# Designing a helical binder for ribosome-binding factor A

How can a small protein grip a surface where oily side chains alternate with polar and charged ones? It must cover the nonpolar patches while giving buried polar groups a partner in place of water. That is the problem posed by this site on ribosome-binding factor A from an Erysipelotrichia bacterium, which spans helices, strands and loops.

The target sequence is: MSLKKERLQSEILRHLTLIIRDDVKDSSVGYVTVTDVILNNDSSIAKVYVTFLDKYNKDEYRLAALNKAKGLIRSKLSKKLTIRKCPEIIFVLDTSLQKANRIDEIISQLNKEEEK

The starting design, a 72-residue minibinder with two helices, is: MSKKTLKELKQLQKEIHRDMDALDRFFDKASKKLKKKGKFSKKENREFFKEFFRLYKKKNAKFERFDELLKQ

In silico complex, binder last:
């Protein structure tokens, strides 16, 4: 991944963190932490990984509320990115659990191969 | 894959689960505090985000190292 793309991902993360905290007034979104931003190859789409603090509501409902606000959020982001084309925004849940489960599966498979 | 590499992968697996458990405990404490207070102050939000990202980066570095070793 190029240094220019990595810098843009970090810039988007910083702006989205502030926009979501300060400008999204819908309480159904709850407390949101942006954990990562991954741009596709031509930077036309940004996957924005999030986690939610509030455990009272299932993450699906909070994510749906956040995605309902993505037009507003993208509009505010585009004003911060000045001379760059603003990517489409897709909010998705943080994948740490899926990654950990995949690691467990890999180790399990490697253990079986060593035992032979 | 070498025995040394497999041993390091297993150690990373253990550390990743430990770091995820630490994040879960941090979130549980923060969630209980939020329920009691209703919302966080500006200072409390800064402190929450600072500690969250410290723990999150620690965990993510291990995911990255695991992927690096697996590709060797």
């Amino acid at each position: 991944m190029s240094l220019k793309k990595e810098r843009l991902q970090s810039e988007i993360l910083r702006h989205l963190t502030l926009i979501i905290r300060d400008d999204v007034k819908d309480s159904s979104v709850g407390y949101v932490t942006v954990t990562d931003v991954i741009l596709n190859n031509d930077s036309s789409i940004a996957k924005v990984y999030v986690t939610f603090l509030d455990k009272y509501n299932k993450d699906e409902y909070r994510l749906a509320a956040l995605n309902k606000a993505k037009g507003l959020i993208r509009s505010k982001l585009s004003k911060k990115l000045t001379i760059r084309k603003c990517p489409e925004i897709i909010f998705v849940l943080d994948t740490s659990l899926q990654k950990a489960n995949r690691i467990d599966e890999i180790i399990s498979q490697l253990n079986k191969e060593e035992e032979k | 894959m070498s025995k040394k590499t497999l041993k390091e992968l297993k150690q990373l697996q253990k550390e990743i689960h430990r770091d995820m458990d630490a994040l879960d405990r941090f979130f549980d404490k923060a969630s209980k505090k939020l329920k009691k207070k209703g919302k966080f102050s500006k200072k409390e939000n800064r402190e929450f985000f600072k500690e969250f990202f410290r723990l999150y980066k620690k965990k993510n570095a291990k995911f990255e190292r695991f992927d690096e070793l697996l590709k060797q």

All structures and binding effects here are inferred by computation, not observed in experiments. Each candidate is made from the best design so far, the incumbent, and compared with it.

## 1. Positions 31, 34 and 59

What follows from S to I at position 31, L to E at position 34 and K to R at position 59? These binder residues touch the target's L53, Y31 and S96, respectively.

Predicted affinity is essentially unchanged, so the starting design stays. I31 reaches target Y31, L53 and D54, while E34 still meets Y31 and R59 keeps a hydrogen bond to S96. Binder A30 loses L53, so gains and losses may cancel.

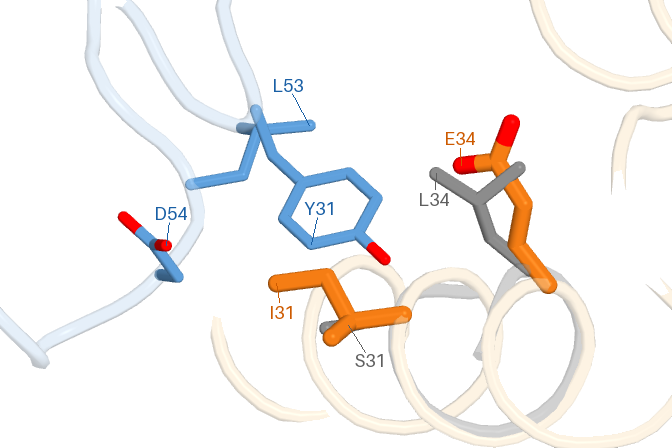
S to I at position 31 and L to E at position 34 near target Y31, L53 and D54, with old side chains gray (overlaid on the new pose), new ones orange and target residues blue. Here and below, any dashes link polar atoms that lie close in one sampled model; the description keeps to bonds found in a majority of the models.

## 2. Position 35

Binder K35, in the first helix, rests against target Y56. What does reversing its charge, K to E at position 35, do?

The prediction hardly moves. E35 has no lasting target contact, suggesting that the lysine contributes little.

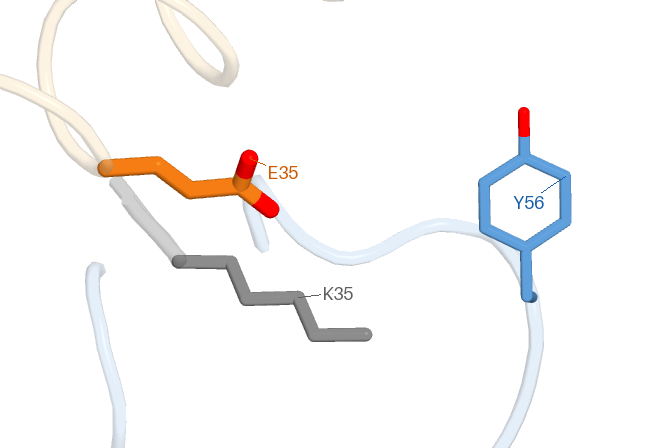
K to E at position 35, with target Y56.

## 3. Positions 13, 17 and 24

Binder Q13 and H17 both hydrogen-bond to target D104, Q13 also lies against I103 and I107, and D24 grazes K55. What of Q to N at position 13, H to F at position 17 and D to I at position 24?

Predicted affinity is far lower, and no reliable pose emerges. Shortening one hydrogen-bond donor and removing the other may strand D104, though no replacement is tested alone.

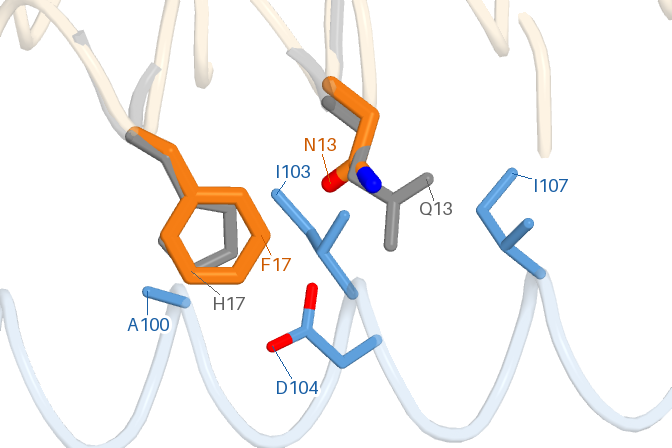
Q to N at position 13 and H to F at position 17, overlaid on the earlier pose near target I103, D104 and I107.

## 4. Position 49

In the second helix, binder F49 leans on target R21. How does F to L at position 49 fare?

It is expected to help greatly, and this candidate becomes the incumbent. L49 only brushes target T17 and T33, which does not explain the gain. Perhaps the smaller side chain lets the helix settle more comfortably.

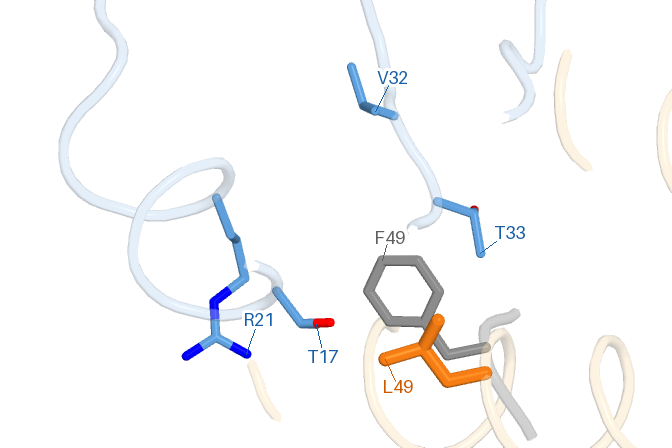
F to L at position 49, with target T17, R21, V32 and T33.

## 5. Positions 9, 10 and 20

What happens with L to W at position 9, K to R at position 10 and M to Y at position 20? Binder L9 grazes target I107 and L110. K10 touches I107, hydrogen-bonds to N111 and pairs with E114, while M20 nestles against S96, L97 and A100.

The combination is expected to hurt badly, and its placement is uncertain. Two bulky rings may crowd the target helix, but the cause is not isolated.

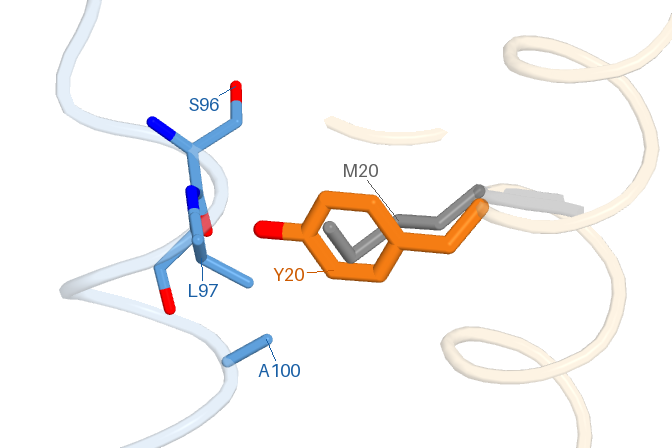
M to Y at position 20, overlaid on the earlier pose near target S96, L97 and A100.

## 6. Positions 13, 17 and 49

Binder Q13 and H17 bond to target D104, and L49 lightly touches T17 and T33. How do Q to I at position 13, H to E at position 17 and L to I at position 49 compare?

Predicted affinity falls sharply, with no dependable pose. Isoleucine cannot donate a side-chain hydrogen bond and glutamate could repel D104, although position 49 may share the blame.

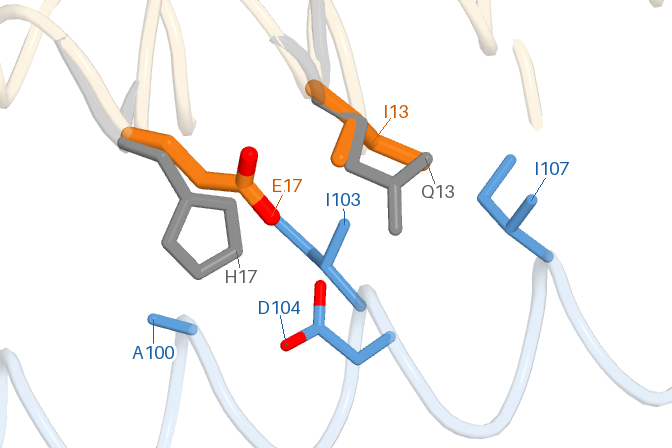
Q to I at position 13 and H to E at position 17, overlaid on the earlier pose near target I103, D104 and I107.

## 7. Position 48

Binder F48 sits against target Y31 and L53. What is the effect of F to L at position 48?

Predicted affinity is lower. L48 holds neither partner, and although binder F40 gains a backbone hydrogen bond to Y31, other nearby contacts lapse. Leucine probably lacks the reach of the ring.

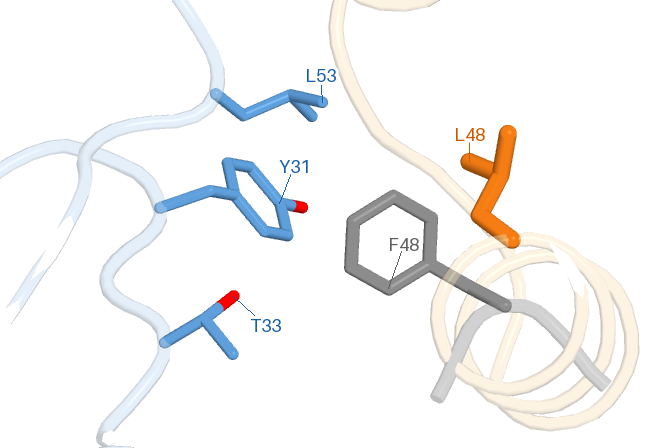
F to L at position 48, with target Y31, T33 and L53.

## 8. Positions 34, 48 and 53

Binder L34 and F48 both cover target Y31 and L53, and binder F53 meets T35. What comes of L to T at position 34, F to L at position 48 and F to A at position 53?

Together they are expected to hurt severely. None of the smaller residues keeps a stable contact, and binder A30 and S31 also lose target L53. The extra lost packing plausibly explains a larger drop than position 48 causes alone.

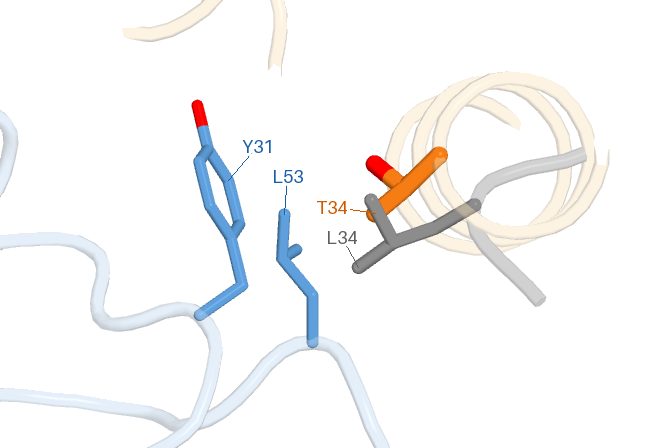
L to T at position 34, with target Y31 and L53.

## 9. Positions 32, 45 and 53

Binder K32 has no regular partner, N45 hydrogen-bonds to target Y31, and F53 touches T35. What about K to D at position 32, N to W at position 45 and F to Y at position 53?

Predicted affinity is higher, making this the new incumbent. D32 forms a salt bridge with target K55 and a hydrogen bond to target Y56. W45 spreads across R21, Y31, V32, T33 and L53, while Y53 bonds to the backbone of V34. Added burial and polar pairing could both matter, so no single replacement earns the credit.

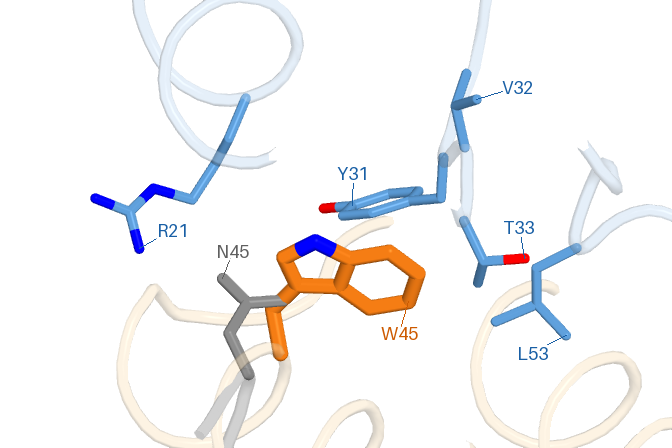
N to W at position 45, with target R21, Y31, V32, T33 and L53.

## 10. Position 56

The binder's Y56 contacts target T35 and hydrogen-bonds to D94 and S96. Where does Y to G at position 56 lead?

It leads to much lower predicted affinity. Glycine keeps none of these contacts, and binder Y53 loses its bond to target V34. The missing ring and hydroxyl likely matter, and glycine may also loosen the helix.

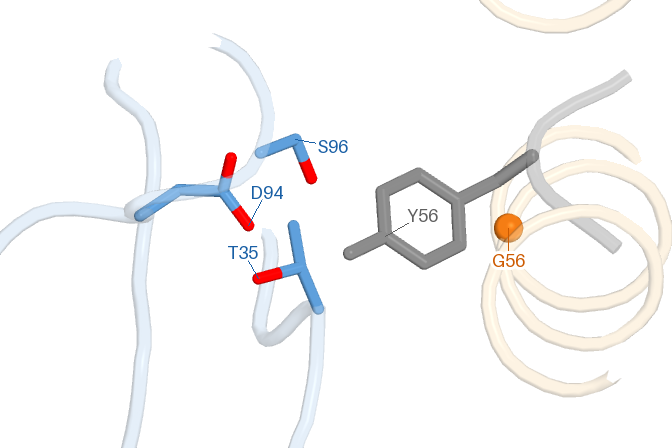
Y to G at position 56, with target T35, D94 and S96.

## 11. Position 28

Binder D28 only skims target K55. What does D to N at position 28 change?

Predicted affinity stays level, and the incumbent remains. N28 rests against K55, and the negative charge seems dispensable, perhaps because binder D32 already pairs with that lysine.

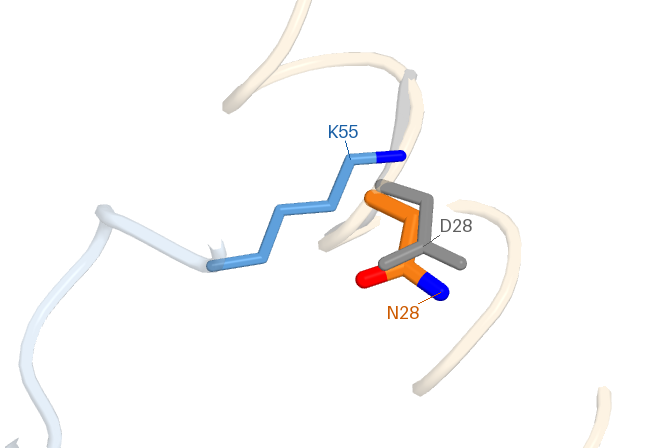
D to N at position 28, with target K55.

## 12. Position 48

Binder F48 now touches target L53. How does F to N at position 48 fare?

This replacement is expected to hurt. N48 makes no sustained contact, and binder L34 also loses L53. As with leucine, the side chain appears too small for this spot.

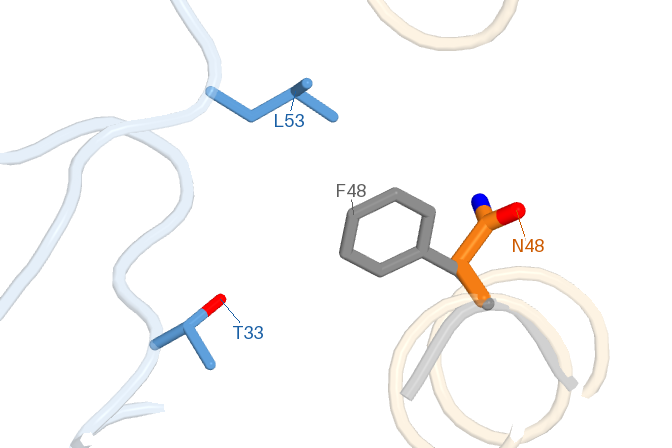
F to N at position 48, with target T33 and L53.

## 13. Positions 13, 31 and 66

What follows from Q to R at position 13, S to I at position 31 and F to N at position 66? Binder Q13 bonds to target D104 and S31 to the backbone of K55, while F66 covers I103, I106 and I107.

Predicted affinity drops steeply, and the pose cannot be trusted. Asparagine seems a poor partner for three isoleucines, but either other replacement could contribute.

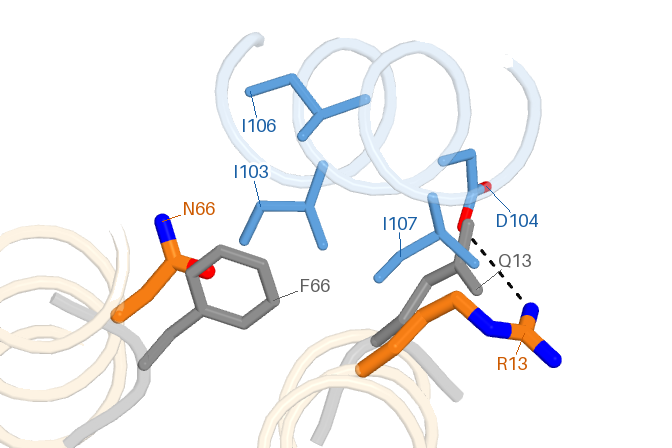
Q to R at position 13 and F to N at position 66, with target I103, D104, I106 and I107.

## 14. Position 63

Binder F63 lies against target K99, A100 and I103. What is the result of F to W at position 63?

It is expected to hurt a great deal. W63 touches S96, K99 and I103 but not A100, and binder M20 loses target L97. The larger ring may nudge the helices out of their fit.

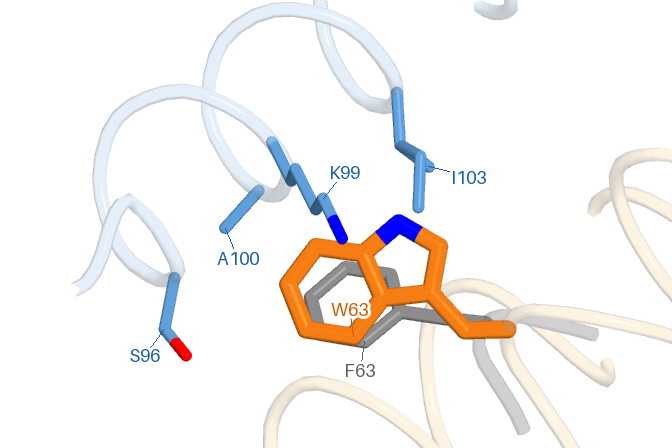
F to W at position 63, with target S96, K99, A100 and I103.

## 15. Positions 1, 35 and 59

Binder M1 touches target L110, K35 meets target Y56, and K59 hydrogen-bonds to S96. What about M to F at position 1, K to R at position 35 and K to E at position 59?

Predicted affinity is lower. F1 and R35 keep their partners, but E59 scarcely reaches S96. That lost bond, along with a negative charge near target D94, may outweigh a new salt bridge between binder D67 and target R102, though the effects are not separated.

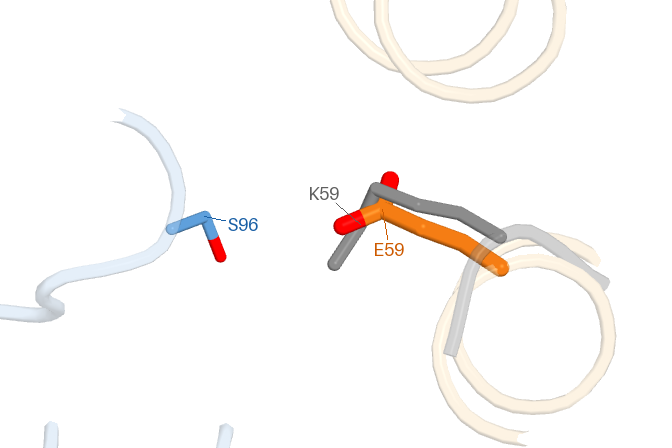
K to E at position 59, with target S96.

## 16. Position 6

Binder L6 rests on target L110. What does L to Y at position 6 bring?

Predicted affinity is about the same. Y6 adds contact with E114 and a hydrogen bond to N111, but binder K10 loses its own bond to N111, suggesting an even trade.

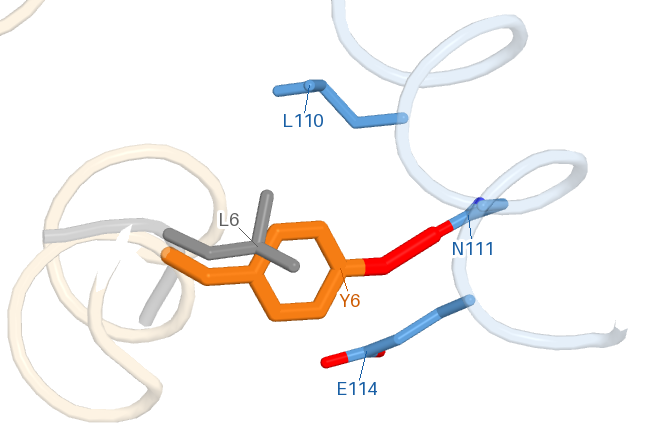
L to Y at position 6, with target L110, N111 and E114.

## What the predictions favor

The best design is candidate 9, with far higher predicted affinity than the start and a confidently modelled interface. It carries F to L at position 49, K to D at position 32, N to W at position 45 and F to Y at position 53.

Its sequence is: MSKKTLKELKQLQKEIHRDMDALDRFFDKASDKLKKKGKFSKKEWREFLKEFYRLYKKKNAKFERFDELLKQ

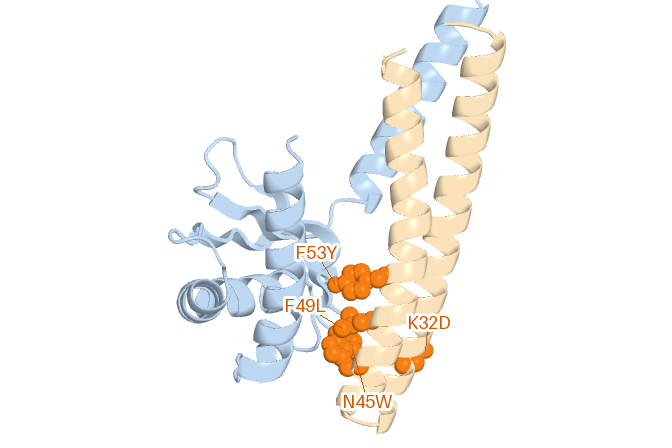
The final complex, with the target pale blue, the binder pale orange and side chains that differ from the start as orange spheres.

Along the target helix, the predictions favor keeping hydrogen-bond donors at binder positions 13 and 17 for D104, and nonpolar M20, F63 and F66 against the stretch from L97 to I107. The evidence is direct for F63, while the others were changed only in groups.

Over the strands and loops, they favor a phenyl ring at binder position 48 for target L53, leucine over phenylalanine at 49, and tyrosine at 56 for T35, D94 and S96. Binder D32, W45 and Y53 are favored as a set, supplying a countercharge, a broad aromatic cover and a hydrogen bond to the target backbone. Positions 6, 28 and 35 appear more forgiving.

The models argue against shrinking binder positions 48 or 56 and enlarging 63, and less directly against placing acids at 17 or 59, near the target's aspartates.